The target was a DUF2642 domain-containing protein from Brevibacillus.

Target sequence: MASISPNSHIPLPGTPLYQLLSQGIGSAIEVRTIGGEIKGKLTGVTTGVISLQTEDASILHIVFQTVISFSFVK

Starting minibinder sequence: EMETLVLSLLDVAIEMSAKPANGILTADEVRAKFAEKVGNVGKAFGMKPDQIRPIFEQEKPDLYSLKVRWKDENGERHELYKMVRVN

Structure prediction before any mutation:
């Protein structure tokens, strides 16, 4: 899957966006924000937030409105 | 509990980034209000001030990062992250 640009859409349960993200739990993900790119393993999706485990073993909860695009790696 | 904390902090982050509603605040005023609101959420969840930490940093002239850091009961580090614009 190429990069996804979910402008103004929030991953609500039952939507294609939520389903795509949910199916990607456990996968490496690259997230582009206006503050830069963030890489990690997607560990969770909730209404309005995605959660990543980063390389320093912390859990990063990204408010989805900050996300310009994302892509799963491998 | 963790999901409820994250959702409460999400609500704070969204409120701080609703620019037209908060548009006359300076960066220092946004920082103070953000810290107050994060502290109130922490208190509601039984956390002491040093157990939940608001961070508000300028990245560019009009662009700031809003972060909240805490540790869960297992010692894992958590950060909630949002970018906001402040004039």
């Amino acid at each position: 899957m190429a990069s996804i640009s979910p402008n103004s859409h929030i991953p609500l349960p039952g939507t294609p966006l939520y389903q795509l993200l949910s199916q990607g739990i456990g996968s490496a993900i690259e997230v582009r924000t206006i503050g830069g790119e963030i890489k990690g393993k997607l560990t969770g999706v909730t209404t309005g937030v995605i959660s990543l485990q980063t390389e320093d073993a912390s859990i990063l909860h990204i408010v989805f409105q900050t996300v310009i695009s994302f892509s799963f790696v491998k | 509990e963790m999901e409820t904390l994250v959702l409460s902090l999400l609500d704070v982050a969204i409120e701080m980034s609703a620019k037209p509603a908060n548009g006359i605040l300076t960066a220092d005023e946004v920082r103070a209000k953000f810290a107050e609101k994060v502290g109130n959420v922490g208190k509601a969840f039984g956390m002491k001030p040093d157990q939940i930490r608001p961070i508000f940093e300028q990245e560019k002239p009009d662009l700031y990062s809003l972060k909240v850091r805490w540790k869960d009961e297992n010692g894992e580090r958590h950060e909630l992250y949002k970018m906001v614009r402040v004039n």

All structures and binding outcomes described here are predictions from modeled complexes of target and binder, not measurements.

In the first design, Y81→L in the binder was expected to raise affinity for the target. The tyrosine, on binder strand 3, had rested against target I38 and I62. Leucine gave up those contacts but kept the backbone hydrogen bonds to target H61 and V63. Lost packing does not explain a gain, though the smaller side chain may have let the paired strands settle together more easily. This design became the incumbent.

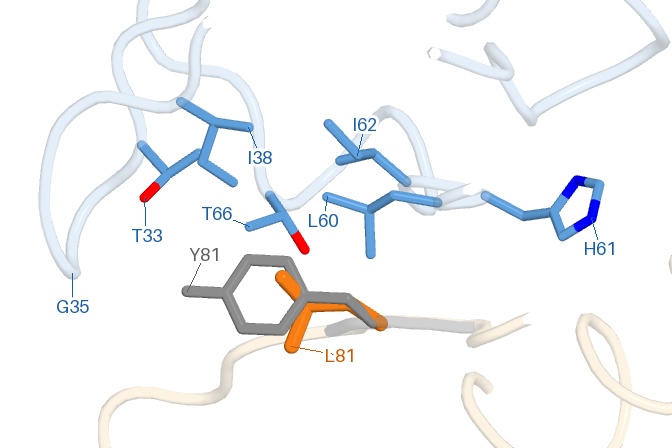
Binder Y81→L near target I38, H61 and I62, with the old side chain gray, the new one orange and target residues blue. In every panel, a dashed line is a polar contact in that particular model; the text follows the consensus of the predictions, so the two can differ.

Under L10→A, in binder helix 1, predicted affinity went up. Leucine had pressed against target V49 and V63, which alanine only grazed, while binder I14 now reached target V63 and Q65. Removing bulk probably let the helix lie more favorably on the target. The change joined L81 in the incumbent.

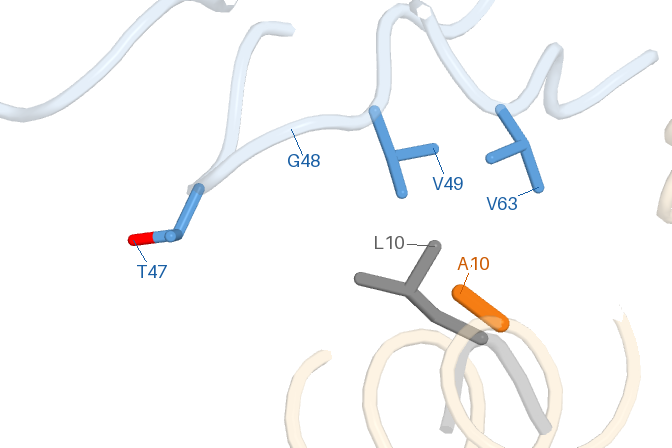
Binder L10→A beside target T47, G48, V49 and V63.

Checked in silico, E76→Q on binder strand 3 looked like a wash. Glutamine retained glutamate's contact with target I59 and added a hydrogen bond to the backbone of target A57. A new hydrogen bond often only replaces one to water, which may explain the lack of benefit. The incumbent stood.

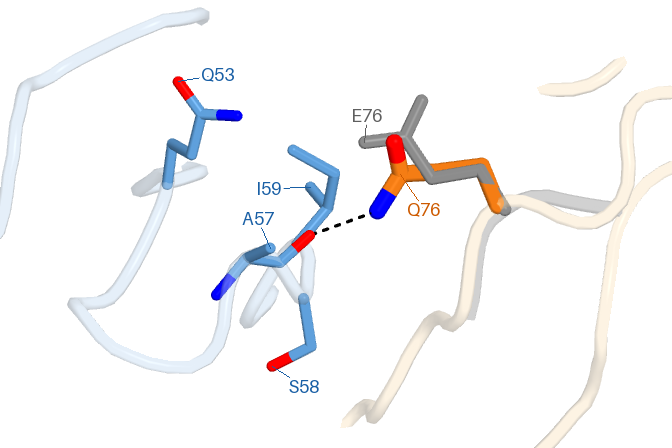
Binder E76→Q with target Q53, A57, S58 and I59.

With E79→F swapped in, the binder ended up far weaker in prediction. Glutamate had sat within strand 3, pairing its backbone with target I59 and H61 and laying its side chain against target L60. The variant could not be placed reliably on the target, so it is only an inference that the bulky ring disturbed this pairing. The change was dropped.

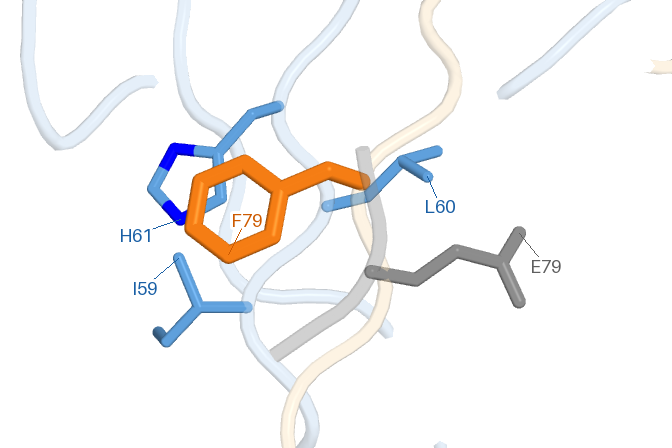
Binder E79→F, overlaid on the incumbent's pose, with target I59, L60 and H61.

Together, R77→V, L80→K and M83→T in binder strand 3 were expected to lower affinity sharply. In the incumbent, R77 had hydrogen-bonded to target D56 and I59, L80 had covered target H61 and V63, and M83 had lain against target I34, G35 and T66. No dependable complex emerged for the variant. A charge at a nonpolar contact or the shortened side chains could have been responsible, but no single change could be blamed, and none was kept.

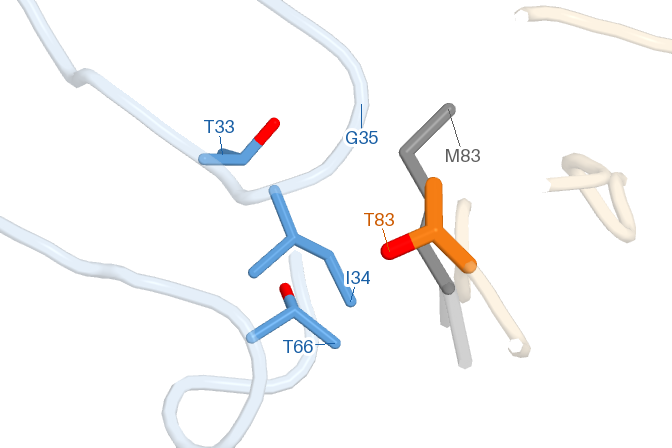
Binder M83→T beside target T33, I34, G35 and T66.

Under V6→E, in binder helix 1, computed affinity went down. Valine had leaned on target H61, whereas glutamate hardly reached it, and a new hydrogen bond between binder K82 and target Q65 did not compensate. The position appeared to need nonpolar surface against the histidine ring, and valine stayed.

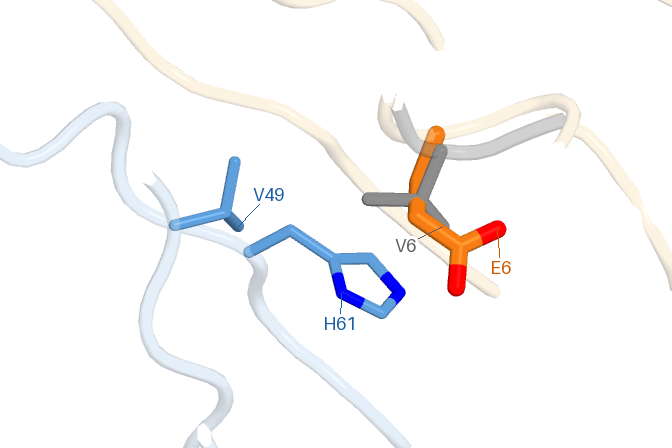
Binder V6→E with target V49 and H61.

When modeled, A10→I in the binder looked like a large downgrade. Isoleucine made firmer contact with target V49 than alanine had, but binder V6 lost target H61 and binder I14 lost target V63. The branched side chain seemed to prop helix 1 away from the surface, consistent with alanine also outranking leucine. Alanine was retained.

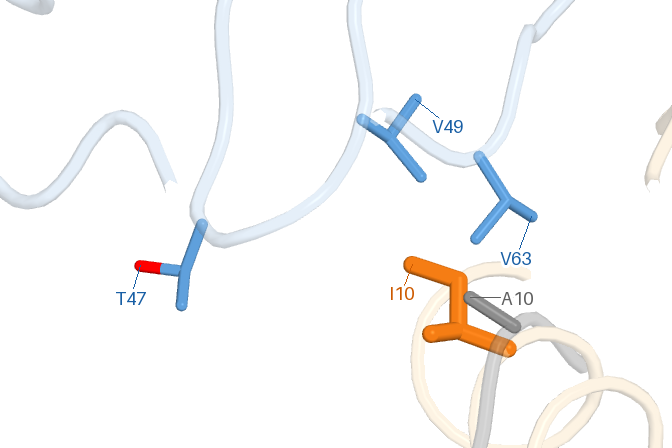
Binder A10→I facing target T47, V49 and V63.

Swapping in R77→K, K82→A and M83→L on strand 3 gave a weaker predicted binder. Lysine lost arginine's hydrogen bond to the backbone of target D56, alanine kept target V63 but lost Q65, and leucine kept target I34 and T66 but lost G35. Each change trimmed the interface, and this design alone could not show which loss mattered. The incumbent remained.

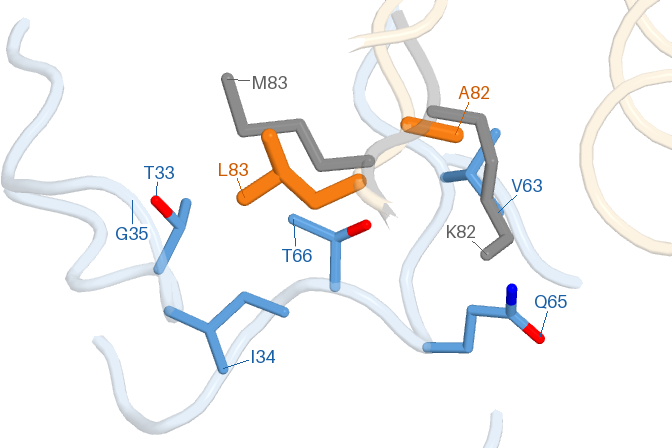
Binder M83→L and K82→A among target I34, G35, V63, Q65 and T66.

R85→A in the binder was expected to leave affinity intact. The arginine, late in strand 3, had donated a hydrogen bond to the backbone of target I34, a residue that alanine merely brushed. That bond appeared dispensable, but removing it offered no advantage, and the change was not adopted.

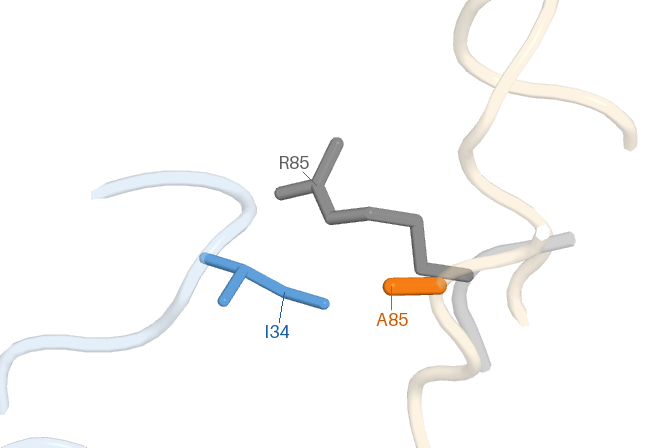
Binder R85→A next to target I34.

Under R77→K alone, predicted affinity held steady. The binder again lost its hydrogen bond to target D56 while keeping its backbone pairing with target I59. This suggested that the earlier decline involving R77→K had come from K82→A, M83→L or the combination. The incumbent kept arginine.

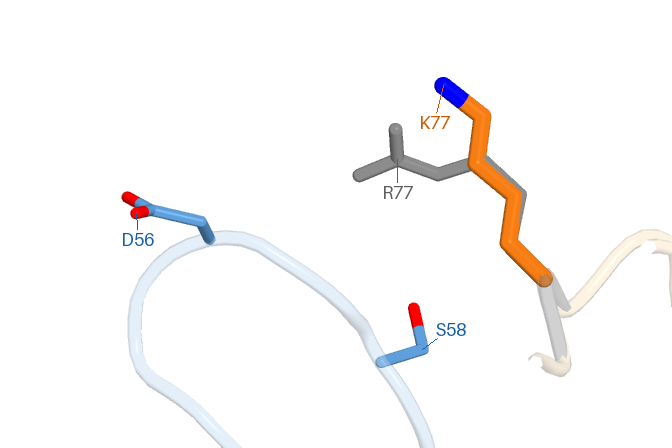
Binder R77→K with target D56 and S58.

In silico, V84→L on binder strand 3 looked like an even trade. Valine and leucine both only skimmed target I34, so the extra carbon apparently found nothing more to bury. The incumbent was unchanged.

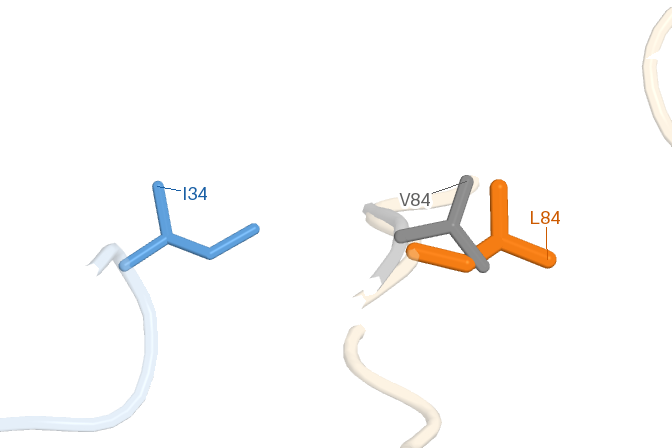
Binder V84→L near target I34.

With L7→D swapped into helix 1, the binder was predicted to bind much like the incumbent. Leucine's contact with target T47 gave way to a hydrogen bond from aspartate to target T46. Threonine offers both a methyl and a hydroxyl group, which may be why this patch accepted either chemistry. Leucine stayed.

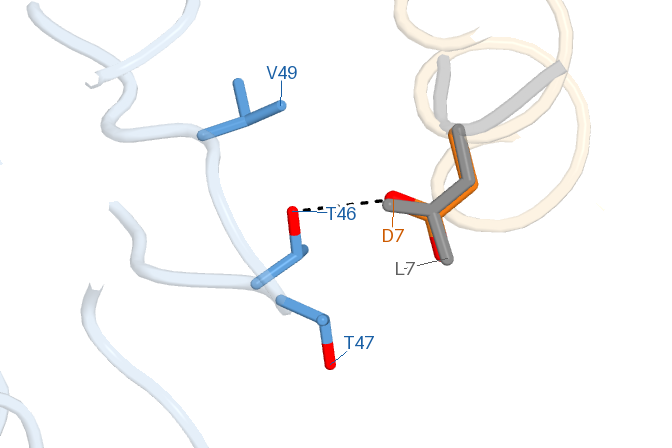
Binder L7→D beside target T46, T47 and V49.

The combination of I14→L in binder helix 1 with L81→I and K82→E in strand 3 was expected to lower affinity. L14 preserved the contacts with target V63 and Q65, and I81 added packing against target L60 and I62. E82 still touched target V63 and now hydrogen-bonded to target Q65, as did binder S17. However, binder M83 lost its backbone hydrogen bond to target T66. That loss may have outweighed the additions, although its cause was not isolated. All three changes were set aside.

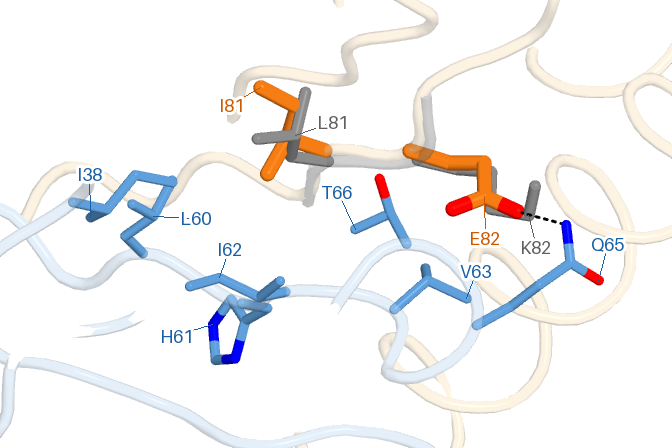
Binder L81→I and K82→E with target L60, I62, V63, Q65 and T66.

Under H78→Y, on binder strand 3, modeled affinity fell. Histidine had touched target I59 and H61 and formed a hydrogen bond with the latter, whereas tyrosine kept only the I59 contact. The longer ring probably could not put its polar group where the histidine nitrogen had been. Histidine was retained.

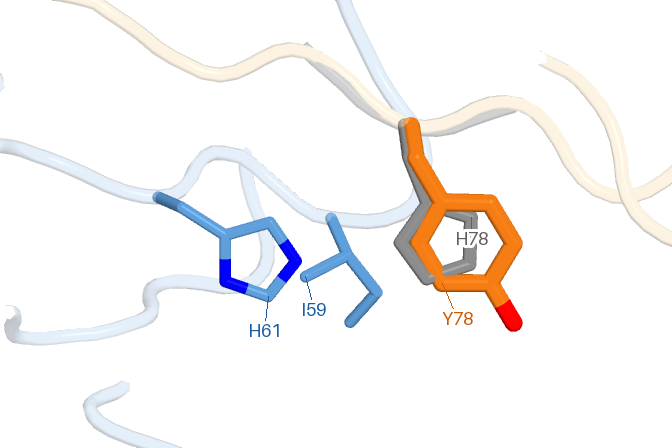
Binder H78→Y facing target I59 and H61.

Checked computationally, P20→L, L63→V and E76→Q together looked like a binder upgrade. Position 20, in helix 1, made no lasting target contact with either residue, and binder V63, on strand 2, touched target I34 as leucine had. Q76 again bonded to the backbone of target A57, and binder R85 gained packing against target I34. Since E76→Q alone had been neutral, the gain probably required at least one of the other changes. Replacing proline may have steadied the helix, or valine may have fitted better beside the target loop. All three entered the incumbent.

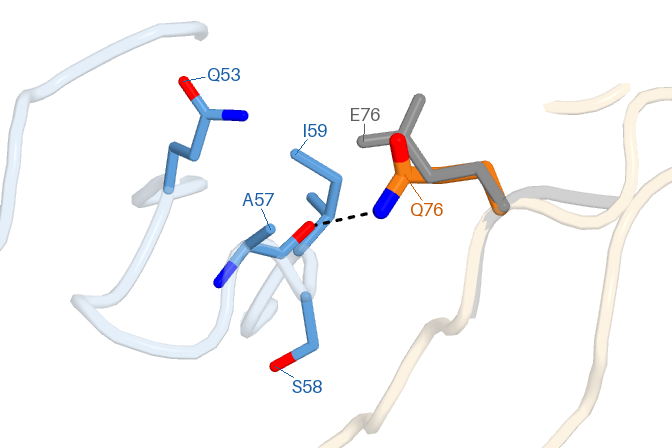
Binder E76→Q alongside target Q53, A57, S58 and I59.

Swapping E79→A, L80→Y and R85→M into strand 3 left a far weaker predicted binder. A79 scarcely met target I59, while Y80 left leucine's site on target H61 and V63, lay against target S58 and L60, and took over the backbone pairing with target I59 and H61. The strand thus seemed to have slipped by one residue. Binder H78, L81 and M83 gained contacts, but Q76 lost target A57 and I59, R77 lost target D56, and M85 no longer held target I34. The slip could not be assigned to one change, and the incumbent stood.

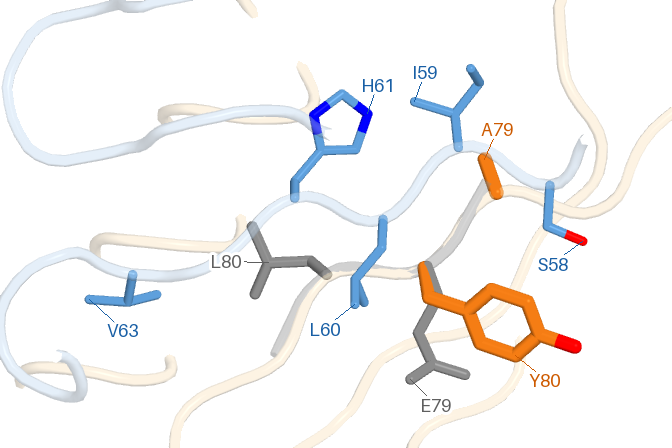
Binder L80→Y and E79→A with target S58, I59, L60, H61 and V63.

R77→Q in the binder was expected to preserve affinity. Glutamine lost the hydrogen bond to target D56 but maintained the contact with target S58 and the backbone pairing with target I59. Taken with the lysine result, this implied that neither that bond nor a positive charge was essential. The change was not carried forward.

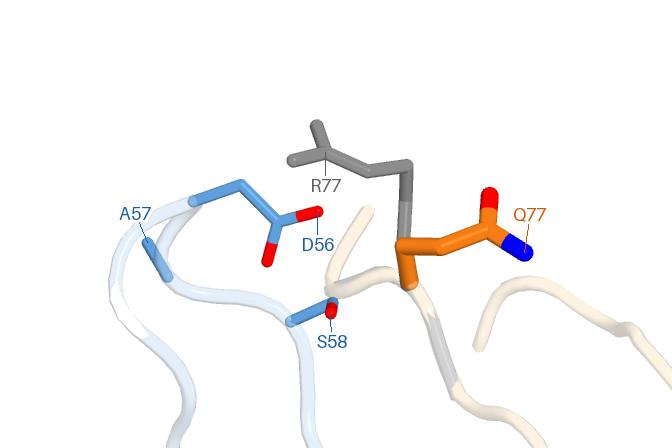
Binder R77→Q near target D56, A57 and S58.

Under V6→I, Q76→R and M83→Y, computed affinity stayed level. On binder helix 1, I6 added target V49 to its H61 contact. On strand 3, R76 lost the bond to target A57, while Y83 kept methionine's contacts and also reached target T33. Binder L81 gained target L60, and binder R77 lost target S58. These effects may have canceled or may each have been small, and the incumbent remained.

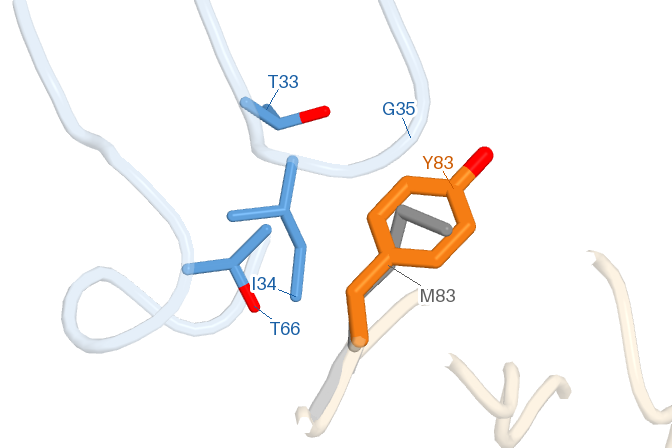
Binder M83→Y beside target T33, I34, G35 and T66.

Modeled on its own, V6→I in the binder looked like a wash. Isoleucine again touched both target V49 and H61, where valine had touched only H61. Nonpolar contact with the histidine seemed sufficient, and valine stayed.

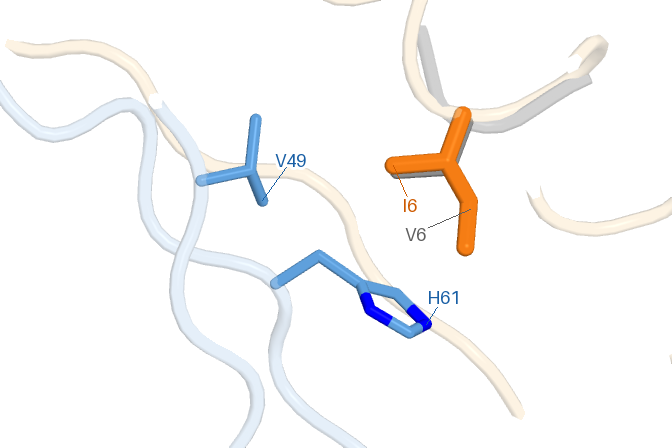
Binder V6→I with target V49 and H61.

The best design overall carried L10→A, P20→L, L63→V, E76→Q and Y81→L. It was predicted to bind far better than the starting design, and its interface was modeled with confidence.

Final sequence: EMETLVLSLADVAIEMSAKLANGILTADEVRAKFAEKVGNVGKAFGMKPDQIRPIFEQEKPDVYSLKVRWKDENGQRHELLKMVRVN

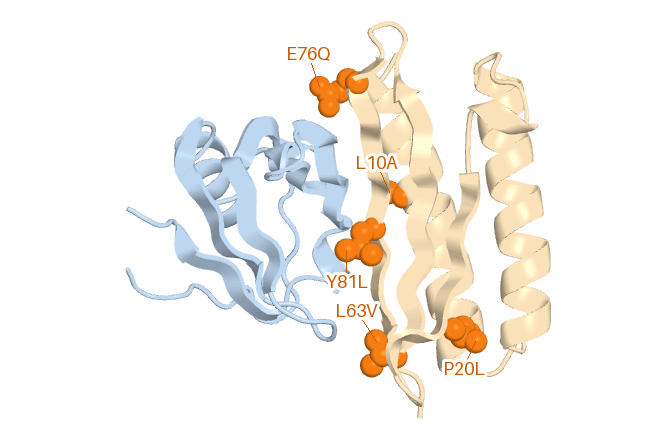
The whole final complex, with the target pale blue, the binder pale orange and side chains that differ from the start as orange spheres.

For this target, the predictions favored a binder whose strand 3 paired in register with target I59, H61 and V63 through the backbones of positions 77, 79 and 81. Along that strand they preferred histidine at 78 for its hydrogen bond to target H61, glutamate at 79, and leucine over tyrosine at 81. Less certainly, since the evidence came from combined changes, they favored leucine at 80, lysine at 82, and a large side chain such as methionine or tyrosine at 83, with its backbone bonded to target T66.

On binder helix 1, the predictions favored valine or isoleucine at 6 and a small residue at 10, which appeared to let I14 reach target V63 and Q65. Binder L20, V63 and Q76 helped as a set, while positions 7, 77, 84 and 85 tolerated the single changes tried. The things to avoid were glutamate at 6, bulk at 10, tyrosine at 78, phenylalanine at 79, and combinations that shifted the strand pairing, even when they added contacts elsewhere.